The target is the bacterial addiction module antidote protein HigA: MKMKTRTRKPTSVGEMLNEEFLIPLKLTQKVFADHLGVDVKTINRLINGRTSVTATLALKIASALGTTPEFWMNLQIATDLWELQNTKIKLPGQISA

The starting antibody Fv, with heavy (H:) and light (L:) chains each numbered sequentially: VH: EVQLVESGGGLVQPGGSLRLSCAASGYTIDDSTMNWVRQAPGKGLEWVGMILVEYDYSRYNQKFKDRFTISVDKSKNTLYLQMNSLRAEDTAVYYCARDSPERFKRYFAYWGQGTLVTVSS VL: DIQMTQSPSSLSASVGDRVTITCRASKTISNNLAWYQQKPGKAPKLLIYSTSSLQSGVPSRFSGSGSGTDFTLTISSLQPEDFATYYCQQYYPSPWTFGQGTKVEIK

The predicted pose of the binder on its target:
């Protein structure tokens, strides 16, 4: 599987959640967390990029905001792979078919 | 240079459907947010909706009650607006627009020429 | 929805005049305001974004000011090519909304 090469850092889950949803919908982190039935610190850490979105949290966010859960998981995948592209990680060679 | 060219407008009866196209050139729409904005004859501008093309996520002005759908064909570098259950008040020039290079700032630096949709018996 | 109200609805002015158009938001939009110029039969053209930032290629006689709910577009010395309708637009909460327009006519 070849990694997608990006010229700039992709939008994170936290940036997307805060800037495209919470702010335009006039929702605070606390009101949103209460609606999801999660601790506000969970939402705060996600928005500040301190934690990754889990599949369970992605399902809850998707249900609340009318997106697919894949929308959130794919953002996380893109961010994680971007961070690795900018490291000197040693990659194994392809196994011969 | 960035160019946006709308097409597909025309005369349609109430209750009908129409698909508008917006062909982009001078850039690849894959990483952009694309918008539809309309203007009824002699009236002001009204935002219809947008698509985050990279993420295949669309948002609409609630006014359209799921009658309109925005989509993209990346291989043709083309934005679409599918309009169903058309009404007389949908008569307008429809513009496609590319928003700001600043993330999350929805001001529109590039516009197409517009395509006229007339909904009339 | 944020309502954007422009004043005046129309005005007539002579070449060389200083022209001022105002735009009021029904709630604060911080500095998330753009101005557009539209000539008959043409698409809108972005003049100003972020309240006061001049878009590339726009003449320096155009300027914007304001904050919060009250915003102003100024044309310091009106030129014949400035005959157009001008729109403000907020881009803070969704849906993004436009003012009703101000038609500028040259005497």
């Amino acid at each position: 599987m070849k990694m997608k090469t990006r010229t700039r850092k992709p939008t994170s889950v936290g940036e997307m959640l805060n800037e495209e949803f919470l702010i335009p919908l006039k929702l605070t982190q606390k009101v949103f967390a209460d609606h999801l039935g999660v601790d506000v610190k969970t939402i705060n850490r996600l928005i500040n990029g301190r934690t990754s979105v889990t599949a369970t949290l992605a399902l809850k966010i998707a249900s609340a905001l009318g997106t697919t859960p894949e929308f959130w998981m794919n953002l996380q995948i893109a961010t994680d792979l971007w961070e690795l592209q900018n490291t000197k990680i040693k990659l194994p060679g392809q196994i011969s078919a | 240079e960035v160019q946006l060219v709308e097409s597909g407008g025309g005369l349609v009866q109430p209750g009908g459907s129409l698909r508008l196209s917006c062909a982009a050139s001078g850039y690849t729409i894959d990483d952009s947010t694309m918008n539809w904005v309309r203007q009824a004859p002699g009236k002001g501008l009204e935002w219809v909706g947008m698509i985050l093309v990279e993420y295949d996520y669309s948002r609409y002005n609630q006014k359209f009650k799921d009658r309109f759908t925005i989509s993209v064909d990346k291989s043709k570098n083309t934005l679409y607006l599918q309009m169903n259950s058309l009404r007389a008040e949908d008569t307008a020039v429809y513009y496609c627009a590319r928003d700001s290079p600043e993330r999350f700032k929805r001001y529109f630096a590039y516009w197409g020429q517009g395509t006229l949709v007339t909904v009339s018996s | 929805d944020i309502q954007m109200t422009q004043s005046p609805s129309s005005l007539s002015a002579s070449v060389g005049d200083r022209v001022t158009i105002t735009c009021r938001a029904s709630k604060t939009i911080s500095n998330n305001l753009a101005w557009y110029q539209q000539k008959p039969g043409k698409a809108p053209k972005l003049l100003i974004y972020s309240t006061s930032s001049l878009q590339s290629g726009v003449p320096s006689r155009f300027s914007g000011s304001g904050s919060g709910t009250d915003f102003t577009l100024t044309i310091s010395s009106l030129q014949p090519e400035d005959f157009a309708t001008y729109y403000c637009q907020q881009y803070y909460p969704s849906p993004w909304t436009f003012g009703q327009g101000t038609k500028v006519e040259i005497k």

Every structure and binding outcome here comes from computation rather than measurement.

## H:Leu52 in CDR-H2

H:Leu52 rests against the target's Met16. What does H:p.Leu52Met do?

Prediction: The mutant is predicted to bind better and becomes the working design. Methionine keeps target Met16 and also reaches Glu20, while H:Tyr57 trades target Thr67 for Glu20. A flexible, unbranched side chain may let this patch settle more comfortably.

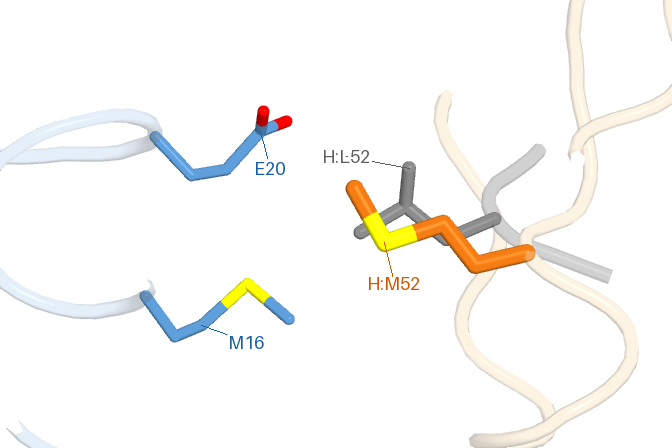
H:p.Leu52Met beside target Met16 and Glu20, with the old side chain gray, the new one orange and target residues blue. In every panel, a dashed line is a polar contact in that particular model; only those that persist from model to model count as bonds in the text.

## L:Tyr92 in CDR-L3

L:Tyr92 touches target Ile23. How does the smaller side chain of L:p.Tyr92Leu fare?

Prediction: It ranks better and is carried forward. Leucine sits against target Pro24 instead, so a compact hydrophobic group may suit this nonpolar stretch of helix.

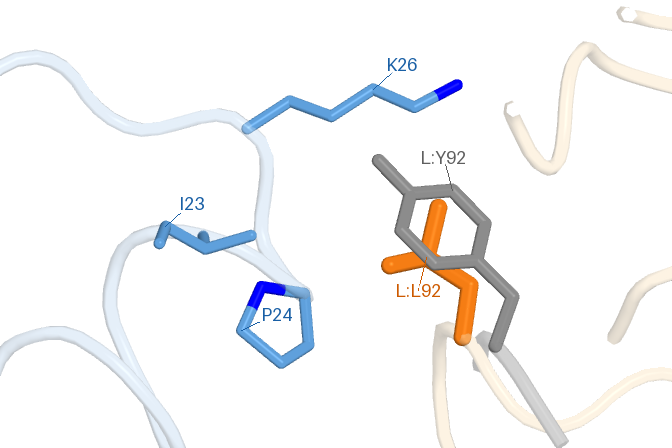
L:p.Tyr92Leu with target Ile23, Pro24 and Lys26.

## H:Tyr57 and L:Leu92

H:Tyr57 lies against target Glu20, Phe21 and Phe71, and L:Leu92 against Pro24. What happens with H:p.Tyr57Arg/L:p.Leu92Gly?

Prediction: The pair is predicted to weaken binding and is dropped. Arginine keeps the tyrosine's neighbors and adds a salt bridge to target Glu20, but glycine makes no lasting contact, and H:Phe104 loses Glu20. Lost packing may outweigh the new charge pair, though neither mutation can be blamed alone.

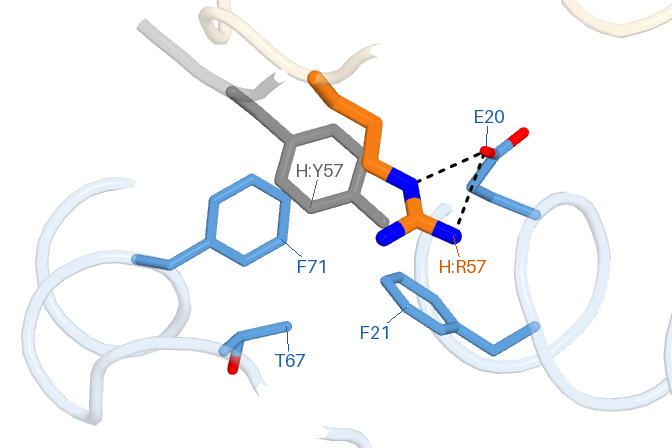
H:p.Tyr57Arg with target Glu20, Phe21, Thr67 and Phe71.

## H:Phe104 in CDR-H3

The ring of H:Phe104 covers target Thr11, Met16, Glu19 and Glu20. What does H:p.Phe104Ile, another hydrophobic residue, do here?

Prediction: The mutant ranks far worse, so phenylalanine stays. No reliable bound arrangement emerges, leaving no new contacts to interpret. The site probably depends on phenylalanine's particular shape as well as its hydrophobicity.

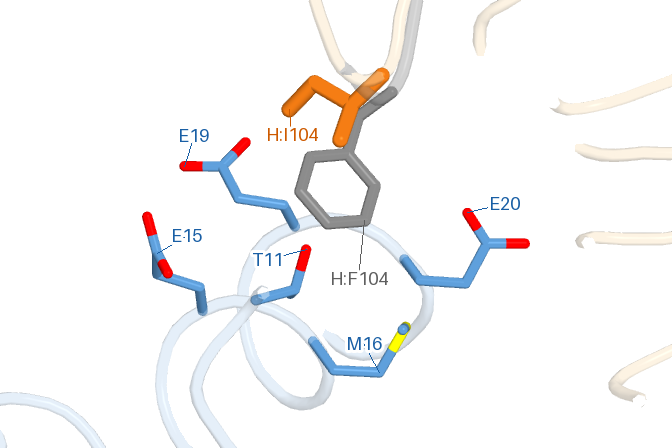
H:p.Phe104Ile laid onto the earlier design's pose, with target Thr11, Glu15, Met16, Glu19 and Glu20.

## H:Arg106 and L:Thr28

H:Arg106 forms a salt bridge with target Glu20, and the backbone of L:Thr28 hydrogen-bonds to target Lys26. What follows from H:p.Arg106Ile/L:p.Thr28Leu?

Prediction: The combination is predicted to be severely damaging and is not kept. Neither new residue holds onto the target, and H:Met52 loses its contact with Glu20. Removing the salt bridge is a plausible cause, but the light-chain mutation could contribute.

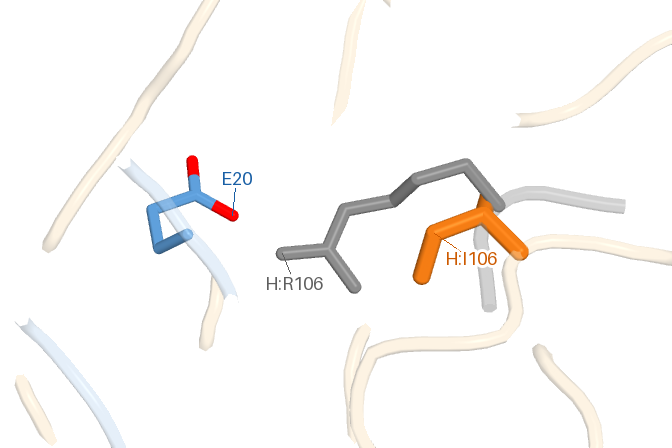
H:p.Arg106Ile with target Glu20.

## H:Asp31 in CDR-H1

H:Asp31 engages target Arg8 through a salt bridge and a backbone hydrogen bond. How does H:p.Asp31Ile compare?

Prediction: It ranks about the same, and the working design keeps aspartate. Isoleucine only grazes target Thr7 and Arg8. The original polar bonds may bring little net gain, perhaps because water competes for this target loop.

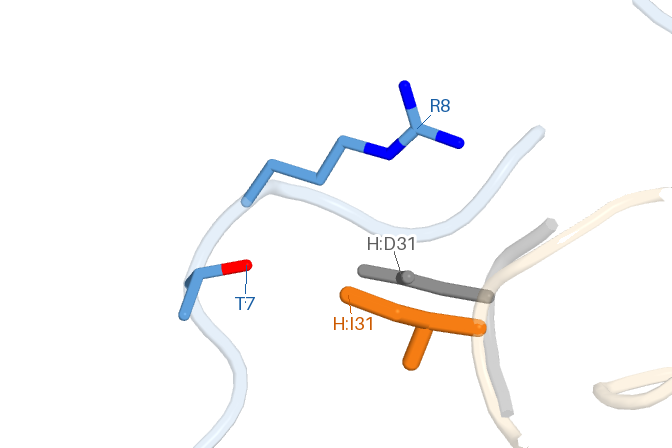
H:p.Asp31Ile with target Thr7 and Arg8.

## Tyrosine at H:104

H:p.Phe104Tyr adds a hydroxyl to the ring that contacts target Thr11, Met16, Glu19 and Glu20. What is the effect?

Prediction: The mutant is predicted to bind far worse and is set aside. Tyrosine hydrogen-bonds to target Glu15 and lies against Glu15, Glu19 and Glu20, but leaves Thr11 and Met16. H:Arg103 also gains a salt bridge to Glu15. The hydroxyl seems to pull the ring from its seat, at a cost the new polar bonds do not repay.

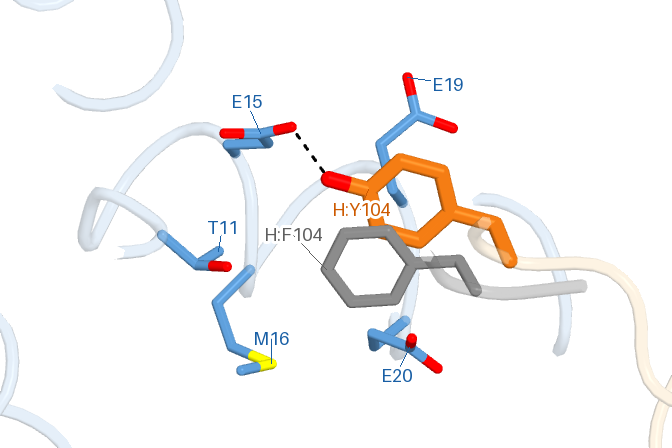
H:p.Phe104Tyr with target Thr11, Glu15, Met16, Glu19 and Glu20.

## Glutamate at H:103

In CDR-H3, H:Arg103 leans on target Arg8 despite their shared positive charge, and hydrogen-bonds to Thr11 and the backbone of Lys9. What does reversing the charge with H:p.Arg103Glu do?

Prediction: The reversal is computed to be unfavorable, so arginine remains. Glutamate retains only the bond to target Thr11 and forms no salt bridge with Arg8. The acidic target Glu15 is nearby and may make a negative charge unwelcome.

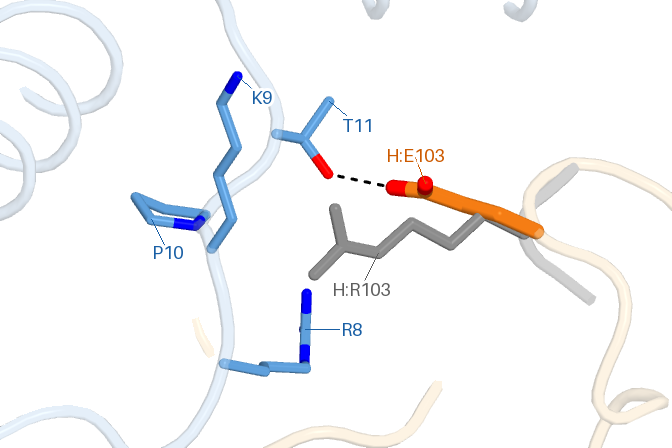
H:p.Arg103Glu with target Arg8, Lys9, Pro10 and Thr11.

## Tryptophan at H:103

What if the same arginine, with its contacts to target Arg8, Lys9 and Thr11, becomes a large neutral ring through H:p.Arg103Trp?

Prediction: The mutation is predicted to be tolerated, with no clear gain, and is not adopted. Tryptophan spreads over target Arg8, Pro10 and Thr11 and still bonds to the Lys9 backbone. A positive charge appears to be optional here.

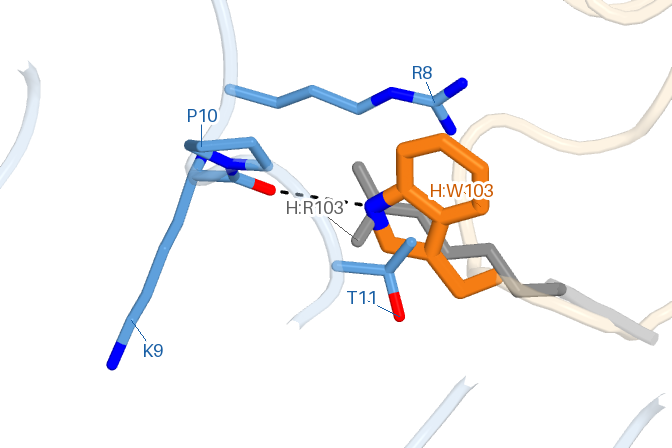
H:p.Arg103Trp with target Arg8, Lys9, Pro10 and Thr11.

## Lysine at H:103

H:p.Arg103Lys keeps the charge but slims the side chain that meets target Arg8, Lys9 and Thr11. Where does it rank?

Prediction: It ranks roughly level, leaving the working design unchanged. Lysine bonds to target Thr11 and forms a salt bridge with Glu15. It gives up Arg8 and Lys9 just as glutamate does, which suggests that charge is what separates those two mutants.

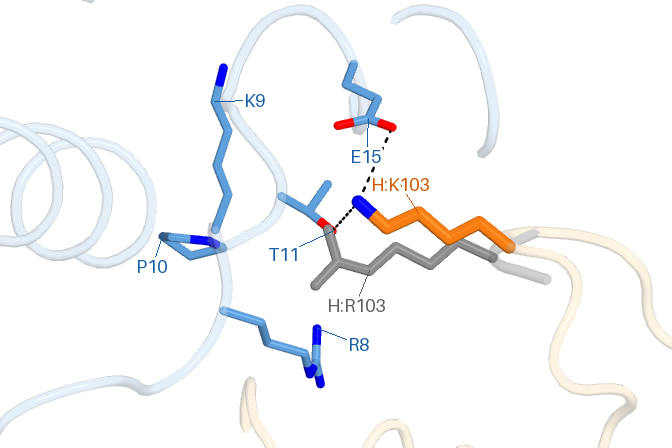
H:p.Arg103Lys with target Arg8, Lys9, Pro10, Thr11 and Glu15.

## H:Asp99 and L:Ser30

Neither H:Asp99 in CDR-H3 nor L:Ser30 in CDR-L1 consistently touches the target. What comes of H:p.Asp99Ala/L:p.Ser30Asp?

Prediction: Together they are predicted to strengthen binding, and both join the working design. L:Asp30 forms a salt bridge with target Lys26. H:Ala99 has no stable contact, but in its loop the H:Pro101 backbone now bonds to target Arg8 and H:Arg103 reaches Pro10. The gain could come from the charge pair, a subtle adjustment of CDR-H3, or both.

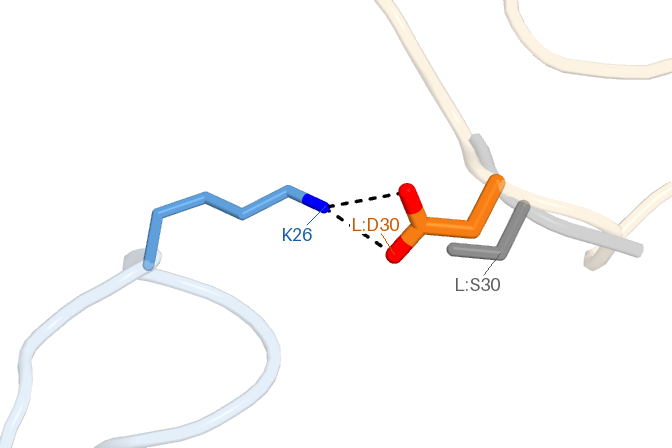
L:p.Ser30Asp with target Lys26.

## L:Trp96 in CDR-L3

L:Trp96 also has no persistent partner on the target. What does L:p.Trp96Leu change?

Prediction: The mutation is predicted to be advantageous and is kept. Leucine makes no lasting target contact either, so direct contacts do not explain the result. Elsewhere, H:Asp31 gains a salt bridge to target Arg8 and H:Tyr57 a hydrogen bond to Glu20, while L:Asp30 loses its bridge to Lys26. The smaller residue may let the binding loops shift.

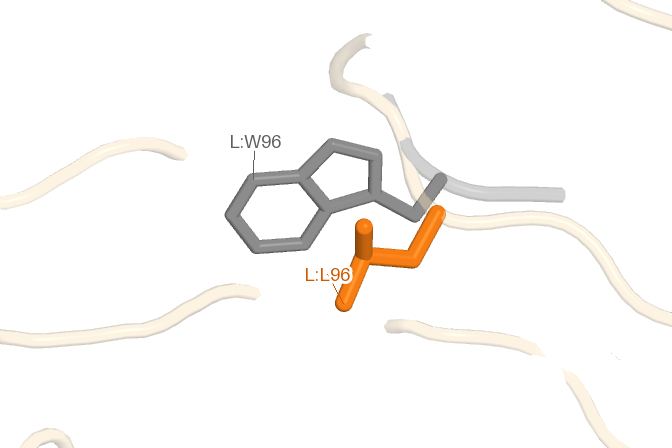
L:p.Trp96Leu, with no target residue close enough to be drawn.

## H:Tyr55 in CDR-H2

H:Tyr55 nestles against target Thr11, Met16 and Leu75, and hydrogen-bonds to both the side chain and backbone of Thr11. How does H:p.Tyr55Ser, with its shorter hydroxyl side chain, fare?

Prediction: It is computed to be highly unfavorable, and tyrosine stays. The antibody adopts a different pose, in which serine hydrogen-bonds to the backbone of target Pro24 and, through its own backbone, to Lys26. Tyrosine's combination of bulk and reach probably anchors the original arrangement.

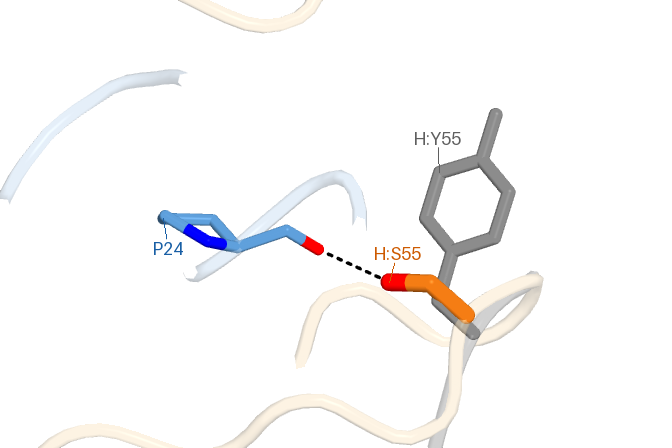
H:p.Tyr55Ser with target Pro24, the old binder laid onto the new pose.

## Leucine at H:52

In the working design, H:Met52 now touches only target Met16. What happens when H:p.Met52Leu restores the starting residue?

Prediction: The reversion is predicted to weaken binding greatly, so methionine is retained. Leucine still touches target Met16, and that local contact does not explain the drop. However, H:Asp31 loses its backbone hydrogen bond to target Arg8 and H:Tyr57 its bond to Glu20, despite some added packing elsewhere. Methionine may matter through how it positions its neighbors.

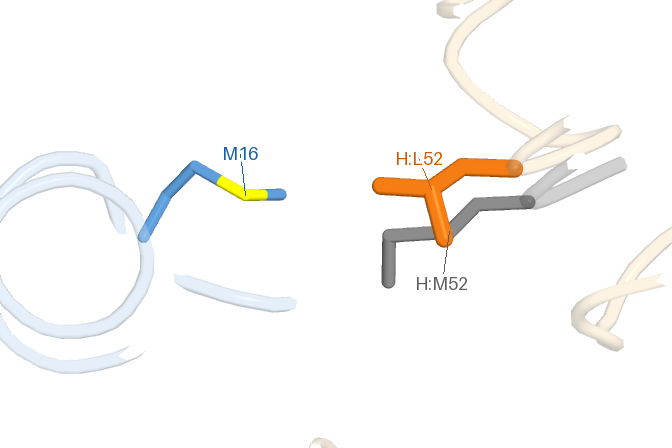
H:p.Met52Leu with target Met16.

## H:Arg59 and L:Thr28

H:Arg59 in CDR-H2 forms a salt bridge with target Glu20 and hydrogen-bonds to its backbone, while L:Thr28 now just brushes target Lys26. What is the result of H:p.Arg59Gly/L:p.Thr28Trp?

Prediction: This mutant ranks far worse and is discarded. Neither replacement keeps a hold on the target, and H:Phe104 slips away from Glu20. Losing arginine's grip on that glutamate is the likelier cause, though the tryptophan's effect cannot be separated out.

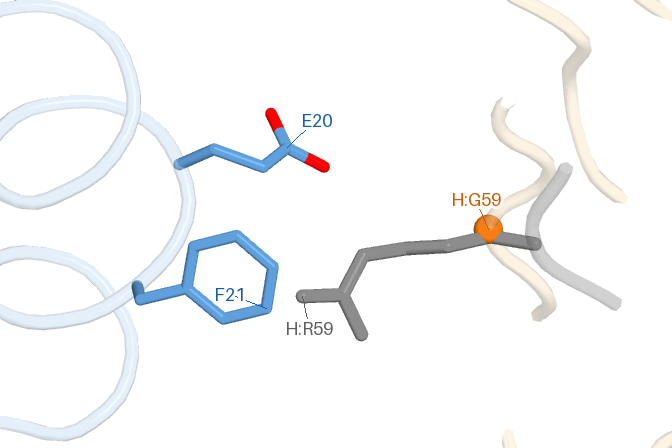
H:p.Arg59Gly with target Glu20 and Phe21.

## H:Glu54 in CDR-H2

H:Glu54 pairs with target Arg6 in a salt bridge. What does shortening it with H:p.Glu54Asp do?

Prediction: The mutation is computed to be about neutral and is not carried forward. Aspartate bridges to both target Lys4 and Arg6, but H:Asp31 loses its backbone bond to Arg8 and H:Tyr55 its contact with Met16. The gains and losses may cancel.

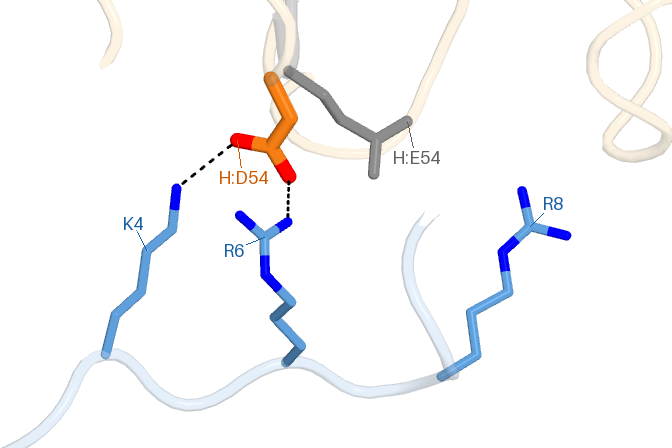
H:p.Glu54Asp with target Lys4, Arg6 and Arg8.

## The final design and what HigA wants

The best design overall carries H:p.Leu52Met/H:p.Asp99Ala/L:p.Ser30Asp/L:p.Tyr92Leu/L:p.Trp96Leu. It is predicted to bind far better than the starting antibody, and its interface is modelled with confidence.

Its sequence: VH: EVQLVESGGGLVQPGGSLRLSCAASGYTIDDSTMNWVRQAPGKGLEWVGMIMVEYDYSRYNQKFKDRFTISVDKSKNTLYLQMNSLRAEDTAVYYCARASPERFKRYFAYWGQGTLVTVSS VL: DIQMTQSPSSLSASVGDRVTITCRASKTIDNNLAWYQQKPGKAPKLLIYSTSSLQSGVPSRFSGSGSGTDFTLTISSLQPEDFATYYCQQYLPSPLTFGQGTKVEIK

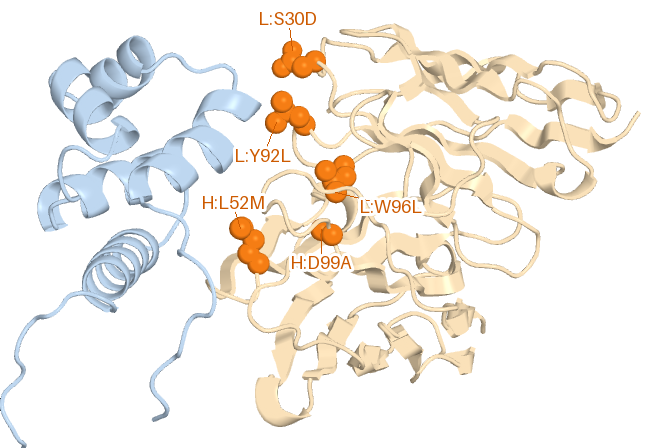
The whole final complex, with the target pale blue, the binder pale orange and side chains that differ from the start as orange spheres.

The predictions favor an interface led by the heavy chain and centered on target Thr11, Met16 and Glu20. Around Met16, they call for phenylalanine at H:104, a hydrogen-bonding tyrosine at H:55 and flexible methionine at H:52. Around Glu20, they favor keeping the positive charges of H:Arg59 and H:Arg106, along with the H:Tyr57 ring that extends to target Phe21 and Phe71, although the evidence for these three comes only from paired mutations.

The target's basic loop from Lys4 to Lys9 allows more choice. Arginine, lysine and tryptophan rank alike at H:103, as do both acids at H:54, and aspartate and isoleucine at H:31. On the light chain, the predictions prefer leucine to the original aromatics at L:92, beside target Pro24, and at L:96, where the effect seems indirect. H:Ala99 and L:Asp30 are favored as a pair.

The predictions argue against isoleucine or tyrosine at H:104, serine at H:55, leucine at H:52, glutamate at H:103, and stripping target Glu20 of its arginine partners. They also caution against trading established packing for an extra salt bridge or hydrogen bond, since the mutants here that make that trade around H:Phe104 rank worse.